Engineer: The target is the archaeal H/ACA RNA-protein complex protein Gar1: MLLFKSMGLLGKVLHLSKSGNIIVSSSKIRKLPRTGAKTFDSDRNTVGKISEVFGPVSSPYISVKPVKKDNDTLLGKMVYV

The starting antibody Fv, numbered sequentially along each chain, is: VH: QVQLQHSGGGLEQPGGSLRISCAASGFTFDDYASSWVRQAPGKGLQWVSTIGPDPEDLHYADSVRGRFTVSRDTSKNMVYLQMNSLRVEDTALYYCVKSRDTRQFWGQGTLVTVSS VL: DIQMTQSPATLSVSPGETVTLSCRASQSIDNFLAWYRHKAGQAPMILVSGASNRQSGAPARFSGSGYGTEFTLTITSLQSEDFAVYYCLQYYTFSTTFGQGTKVEVK

Predicted structure:
Amino acid sequence: MLLFKSMGLLGKVLHLSKSGNIIVSSSKIRKLPRTGAKTFDSDRNTVGKISEVFGPVSSPYISVKPVKKDNDTLLGKMVYV
Amino acid sequence: QVQLQHSGGGLEQPGGSLRISCAASGFTFDDYASSWVRQAPGKGLQWVSTIGPDPEDLHYADSVRGRFTVSRDTSKNMVYLQMNSLRVEDTALYYCVKSRDTRQFWGQGTLVTVSS
Amino acid sequence: DIQMTQSPATLSVSPGETVTLSCRASQSIDNFLAWYRHKAGQAPMILVSGASNRQSGAPARFSGSGYGTEFTLTITSLQSEDFAVYYCLQYYTFSTTFGQGTKVEVK
Repeated sequence: MLLFKSMGLLGKVLHLSKSGNIIVSSSKIRKLPRTGAKTFDSDRNTVGKISEVFGPVSSPYISVKPVKKDNDTLLGKMVYV
Repeated sequence: QVQLQHSGGGLEQPGGSLRISCAASGFTFDDYASSWVRQAPGKGLQWVSTIGPDPEDLHYADSVRGRFTVSRDTSKNMVYLQMNSLRVEDTALYYCVKSRDTRQFWGQGTLVTVSS
Repeated sequence: DIQMTQSPATLSVSPGETVTLSCRASQSIDNFLAWYRHKAGQAPMILVSGASNRQSGAPARFSGSGYGTEFTLTITSLQSEDFAVYYCLQYYTFSTTFGQGTKVEVK
């Protein structure tokens, strides 16, 4: 993070949905994230792709369709675009 | 004119605590990450910690995780590094760095000495 | 953590010479590699990011190259201010790591 060009903070992982999607509480976002955008953890591992943006306009929730099953270790962690 | 002013360095014993600070002036660092980078005597540069534009976006090197806490006070344009459980190997010149993408501003550094 | 190994450790050269510094990553970091010059008594200065993108304020004599695990910095026509320590930095992960440095000293 001392030097970072291609990833911005998306937000914190709140919980998993019943379908296994990762629900992210957005940070203050200057641009709405695009559906289909890849998401990453702090080690640049692919977490998944944004499937839906919903909730309040000023602080939306984001649903991420994961590339892996069993994403419990992401709970409470930050994810990035 | 941008200035990053360091304070709070000094001598401490192993197991002790110290807080170092970095005050920014002449610029508002919205959207900037704030980082601490250190250099031990005769050694190279080592990244220590970063706080992102979002204050919950916190990152630490393994060697300091659980002992050091980075924080900021946006209203005062200040960044802090609280150093607990200090070790002799934490002896270094500590730089604060403000960065956005590849644009960076560096302070002059403050010396922290940990010695019995 | 991703380990960064620089070579040589020390390089003794004369002003006006061309030198190439090397940096190797312990795993692929794509092009997420930066180069810094650190002159004694001053803060480090970023020269290159993205392996090859020379930064604003960095002299044109600096050029970077590489992808994956092997990277180089080339300095043409060394100037007096170029006798310093050079660091590579990986920023592929947020736990960013510097190489141990290459000291460029006057012969």

Where does it sit?

Analyst: Around the target's N-terminus, where Met1, Leu2 and Leu3 lie between the antibody chains. Heavy-chain loops also reach target Leu9, Lys12, Arg30 and Tyr80, while light-chain loops meet target Ser42 to Arg44. Structures and outcomes here are computed rather than measured, with each effect judged by comparing predicted interfaces.

Engineer: What happens with heavy-chain Glu56 to Asp and Ser99 to Thr, plus light-chain Thr96 to Ser?

Analyst: The variant is a poorer predicted binder, with no reliable pose. Glu56 forms a salt bridge with target Lys12, Ser99 hydrogen-bonds to the target's Leu2 backbone, and Thr96 grazes Met1 and Leu2. The shorter Asp may struggle to reach the lysine, but this step cannot separate the changes.

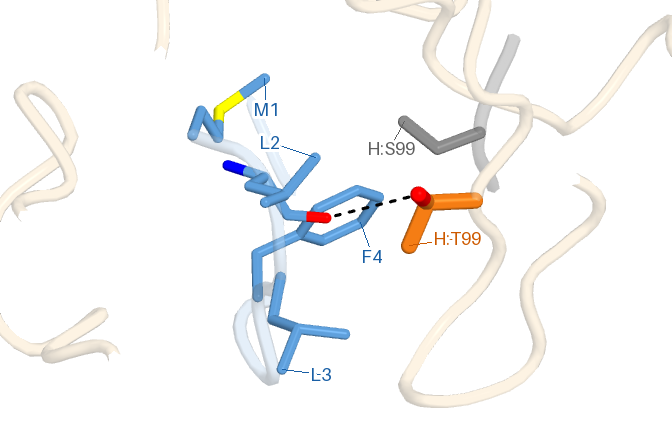
Heavy-chain Ser99 to Thr near target Met1 to Phe4, with the old side chain gray, the new orange and the target blue. Here and below, any dashes link polar atoms that lie close in one sampled model; the text counts only contacts that most of the models share.

Engineer: And heavy-chain Asp101 to Trp with Gln104 to Trp?

Analyst: That falls far behind in the prediction, without a dependable pose. In CDR-H3, Asp101 skims target Leu3, Phe4 and Lys5, and Gln104 hydrogen-bonds to the Leu2 backbone. The bulky rings probably crowd this segment.

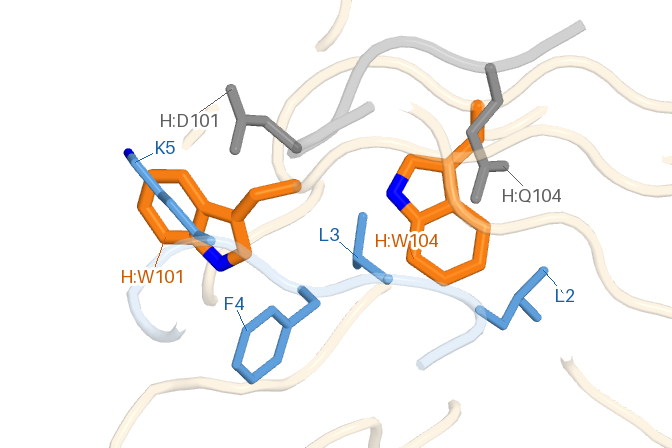
Heavy-chain Asp101 to Trp and Gln104 to Trp, overlaid on the earlier pose beside target Leu2 to Lys5.

Engineer: What about heavy-chain Thr102 to Ile, with light-chain Phe32 to Thr and Tyr91 to Arg?

Analyst: These are expected to hurt, and the placement is again uncertain. Thr102 and Tyr91 rest against target Leu3, and Phe32 against target Arg44. Replacing aromatic surface and putting a charge beside a leucine could both be costly. The start remains the working design.

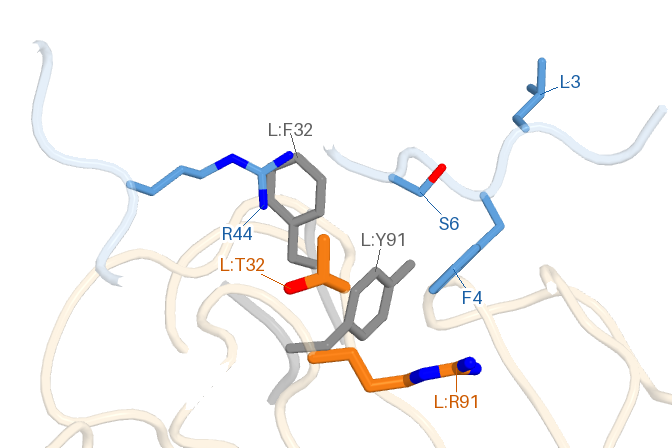
Light-chain Tyr91 to Arg and Phe32 to Thr, with target Leu3, Phe4, Ser6 and Arg44.

Engineer: How about heavy-chain Thr50 to Asp and Ser99 to Thr, with light-chain Phe94 to Leu?

Analyst: This comes out ahead in the prediction and becomes the working design. Asp50 stays against target Met1, while Thr99 trades the hydrogen bond to Leu2 for nonpolar contact with Leu3. In CDR-L3, Leu94 loses Met1 but keeps target Met7, Ser42 and Tyr80. The backbones of light-chain Tyr91 and Tyr92 also gain hydrogen bonds to target Ser6. Credit could lie with any of the changes.

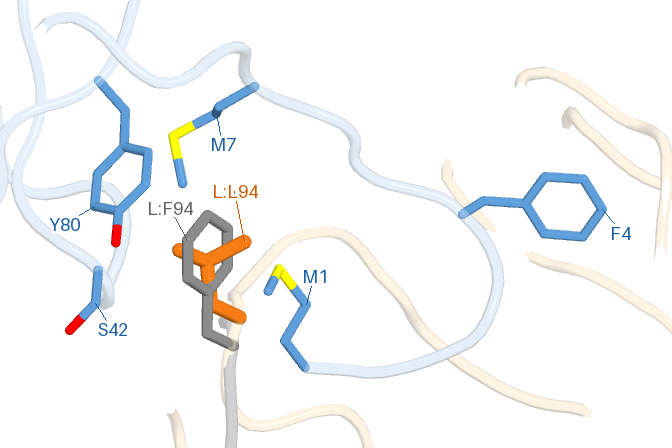
Light-chain Phe94 to Leu among target Met1, Phe4, Met7, Ser42 and Tyr80.

Engineer: What do light-chain Phe32 to Leu and Ala34 to Val do?

Analyst: Predicted binding is about level, so neither is kept. In CDR-L1, Val34 reaches target Phe4, where Ala had no steady contact, but Leu32 only brushes Ser6, which Phe lay against. Gain and loss may cancel.

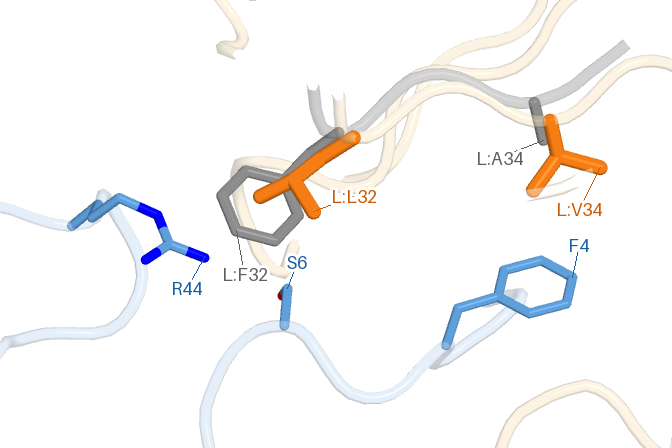
Light-chain Phe32 to Leu and Ala34 to Val, with target Phe4, Ser6 and Arg44.

Engineer: And heavy-chain Ser35 to Ala with light-chain Ser49 to Leu?

Analyst: The pair is expected to help, and both join the working design. The pose shifts. Ala35 in CDR-H1 nestles against target Met1 and Leu3, where Ser only grazed Met1 and Leu2. Framework Leu49 meets target Phe4, as light-chain Leu89 now does, whereas Ser49 had no stable partner. Swapping hydroxyls for nonpolar groups plausibly suits this greasy segment.

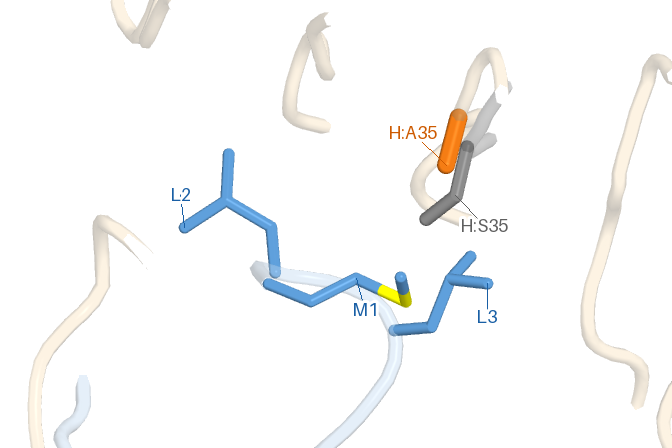
Heavy-chain Ser35 to Ala beside target Met1, Leu2 and Leu3.

Engineer: What about heavy-chain Ala35 to Ser, with light-chain Tyr92 to Phe and Leu94 to Phe?

Analyst: That is a much poorer predicted binder. Ser35 gives up the close fit with target Met1 and Leu3, and Phe94 loses the backbone hydrogen bond to Met1. Phe92 still holds target Arg44. New hydrogen bonds appear elsewhere, but apparently do not compensate.

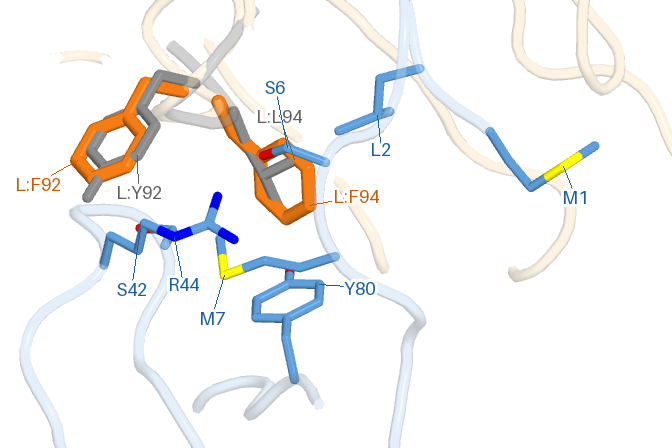
Light-chain Leu94 to Phe and Tyr92 to Phe, with target residues including Met1, Ser42, Arg44 and Tyr80.

Engineer: And light-chain Leu94 to Phe alone?

Analyst: It comes out behind in the prediction. Phe keeps target Met7, Ser42 and Tyr80 and picks up Lys5, but loses Leu2 and the backbone bond to Met1. The rigid ring may fit this spot less well than Leu.

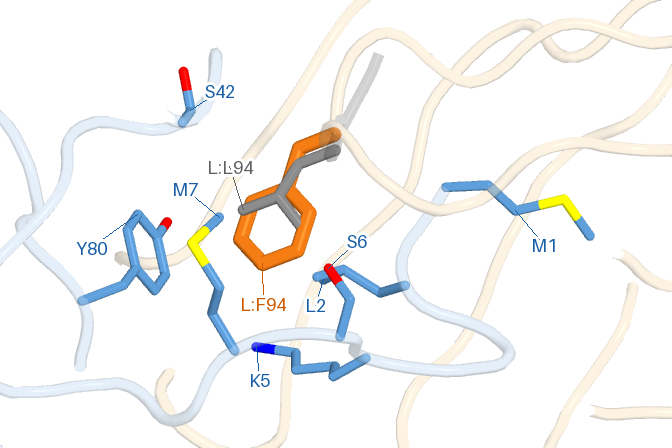
Light-chain Leu94 to Phe, with target residues including Met1, Leu2, Lys5 and Tyr80.

Engineer: What does light-chain Thr96 to Ser do by itself?

Analyst: It gives a better predicted binder and is carried forward. Thr lies against target Met1, and Ser keeps that contact while adding a hydrogen bond to its backbone. Losing the methyl probably lets the hydroxyl line up. This change was also in the first step, so a losing combination can hide a useful member.

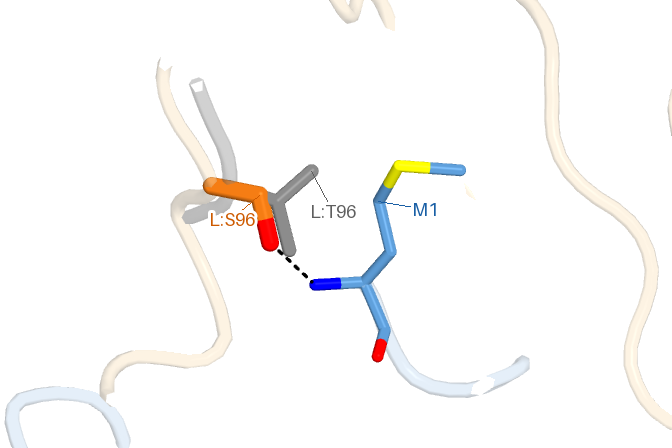
Light-chain Thr96 to Ser beside target Met1.

Engineer: How do light-chain Ala34 to Val and Tyr92 to Phe fare?

Analyst: They make no appreciable difference in the prediction and are left out. Val34 firms up a faint contact with target Phe4. Phe92 meets target Arg44 as Tyr does, through packing and a backbone hydrogen bond, neither of which appears to need the hydroxyl.

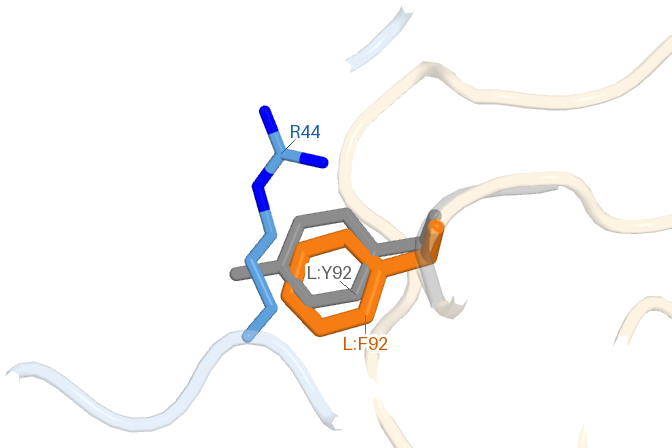
Light-chain Tyr92 to Phe beside target Arg44.

Engineer: And heavy-chain Thr28 to Asn, with light-chain Phe32 to Leu and Tyr92 to Phe?

Analyst: Together they are expected to hurt badly. Leu32 loosens the contact with target Ser6 and Arg44, Phe92 keeps its contacts, and position 28 has no steady partner either way. Both light-chain changes have appeared in neutral steps, and the contacts do not explain so large a drop.

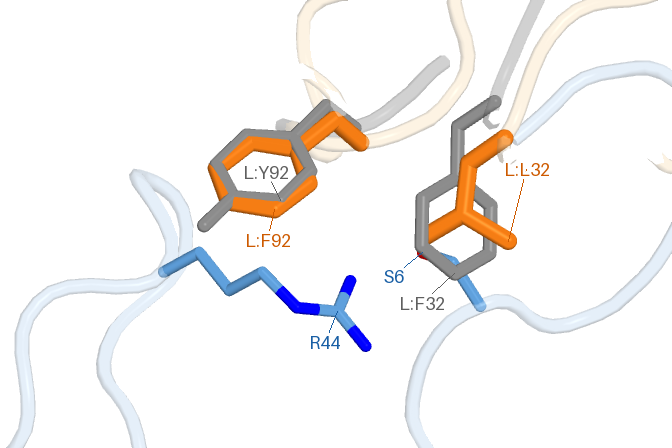
Light-chain Tyr92 to Phe and Phe32 to Leu, with target Ser6 and Arg44.

Engineer: What about light-chain Leu94 to Phe now that Ser96 is present?

Analyst: It lands far behind in the prediction. Phe retains Leu's contacts, including the backbone bonds to target Met1 and Ser42, so lost contacts cannot account for it. Still, both isolated comparisons favor Leu.

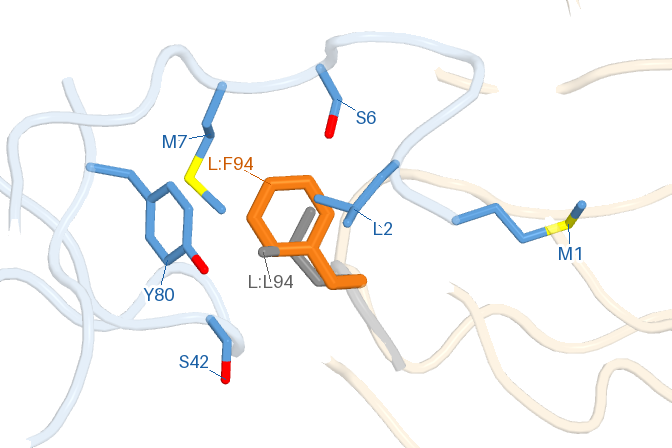
Light-chain Leu94 to Phe, with target residues including Met1, Leu2, Met7, Ser42 and Tyr80.

Engineer: And heavy-chain Asp31 to Leu with Asp50 to Leu?

Analyst: The result is a far poorer predicted binder, with no trustworthy pose. Asp31 only skims target Arg30, but Asp50 in CDR-H2 now touches Met1 and Leu2 and hydrogen-bonds to the Leu2 backbone. A Leu side chain cannot make that bond, which may be the greater loss.

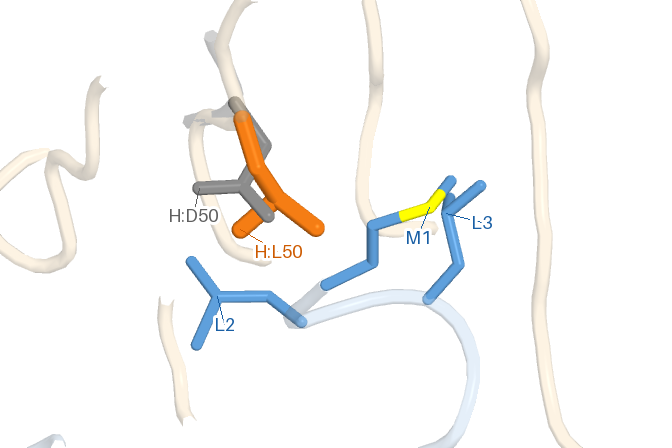
Heavy-chain Asp50 to Leu, overlaid on the earlier pose beside target Met1, Leu2 and Leu3.

Engineer: How about heavy-chain Pro53 to Asp, with light-chain Phe32 to Leu and Ala34 to Val?

Analyst: The prediction puts this ahead, and it becomes the working design. Asp53 in CDR-H2 forms a salt bridge with target Arg30, which Pro hardly reached. Val34 closes on target Phe4, while Leu32 eases away from Ser6 and Arg44. That light-chain pair was neutral in an earlier design, so the salt bridge is the likeliest contributor, though it is not isolated.

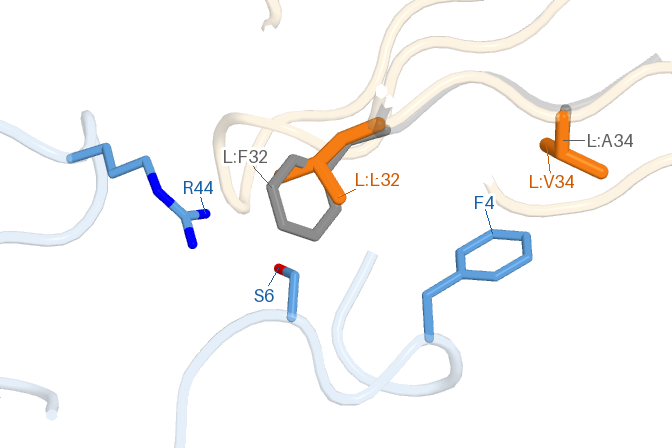
Light-chain Phe32 to Leu and Ala34 to Val near target Phe4, Ser6 and Arg44.

Engineer: And heavy-chain Ala35 to Val and Asp50 to Ala, with light-chain Leu49 to Phe?

Analyst: These are expected to hurt, and the pose moves. Val35 loses target Met1 and Leu3. Ala50 meets Phe4 and lacks the bond to the Leu2 backbone, while Phe49 switches from Phe4 to Met1. Added bulk and the missing hydrogen bond may together unseat the target's N-terminus.

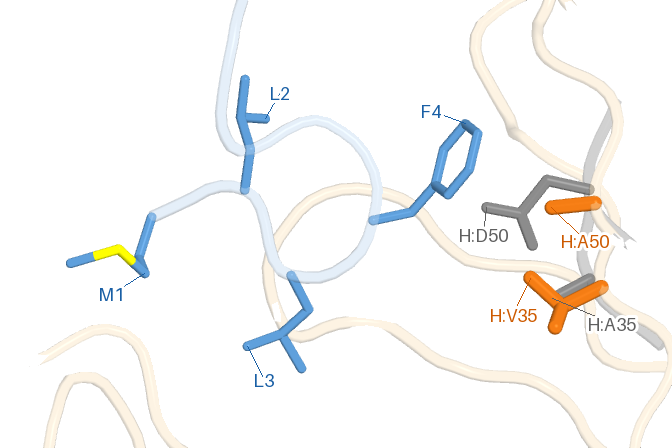
Heavy-chain Asp50 to Ala and Ala35 to Val, with target Met1 to Phe4.

Engineer: Which design is best overall?

Analyst: The working design that gained heavy-chain Asp53: VH: QVQLQHSGGGLEQPGGSLRISCAASGFTFDDYASAWVRQAPGKGLQWVSDIGDDPEDLHYADSVRGRFTVSRDTSKNMVYLQMNSLRVEDTALYYCVKTRDTRQFWGQGTLVTVSS VL: DIQMTQSPATLSVSPGETVTLSCRASQSIDNLLVWYRHKAGQAPMILVLGASNRQSGAPARFSGSGYGTEFTLTITSLQSEDFAVYYCLQYYTLSSTFGQGTKVEVK

It also carries heavy-chain Ala35, Asp50 and Thr99, and light-chain Leu32, Val34, Leu49, Leu94 and Ser96. It is a far better predicted binder than the start, with a confidently modelled interface.

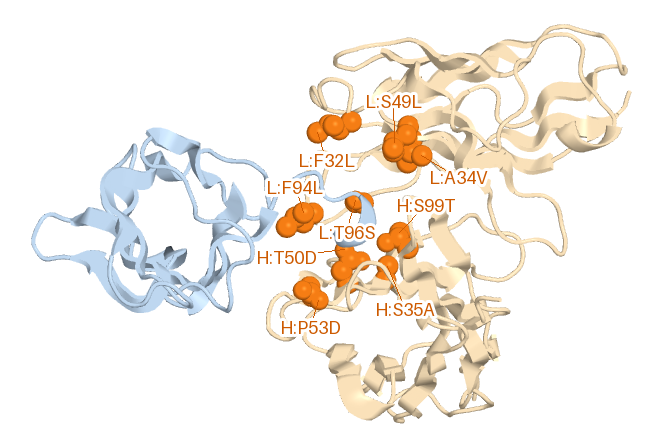
The final complex, with the target pale blue, the binder pale orange and side chains differing from the start as orange spheres.

Engineer: So what does this target want from a binder?

Analyst: The predictions favor a snug, mostly nonpolar pocket for target Met1 to Phe4. Compact heavy-chain Ala35 and Thr99 meet Leu3, while light-chain Leu49 and Leu89 flank Phe4. The segment's backbone takes short polar partners, with heavy-chain Asp50 bonding to Leu2 and light-chain Ser96 to Met1. Light-chain Leu94 suits the patch around target Met7, Ser42 and Tyr80, and an aromatic light-chain residue 92 lies against Arg44. At the rim, acidic heavy-chain residues 31, 53 and 56 pair with target Lys5, Arg30 and Lys12 respectively.

The clearest thing to avoid is Phe at light-chain 94. On weaker evidence from combined changes, the predictions also disfavor tryptophans at heavy-chain 101 and 104, nonpolar replacements for heavy-chain Asp50, Ser or Val at heavy-chain 35, and Arg at light-chain 91.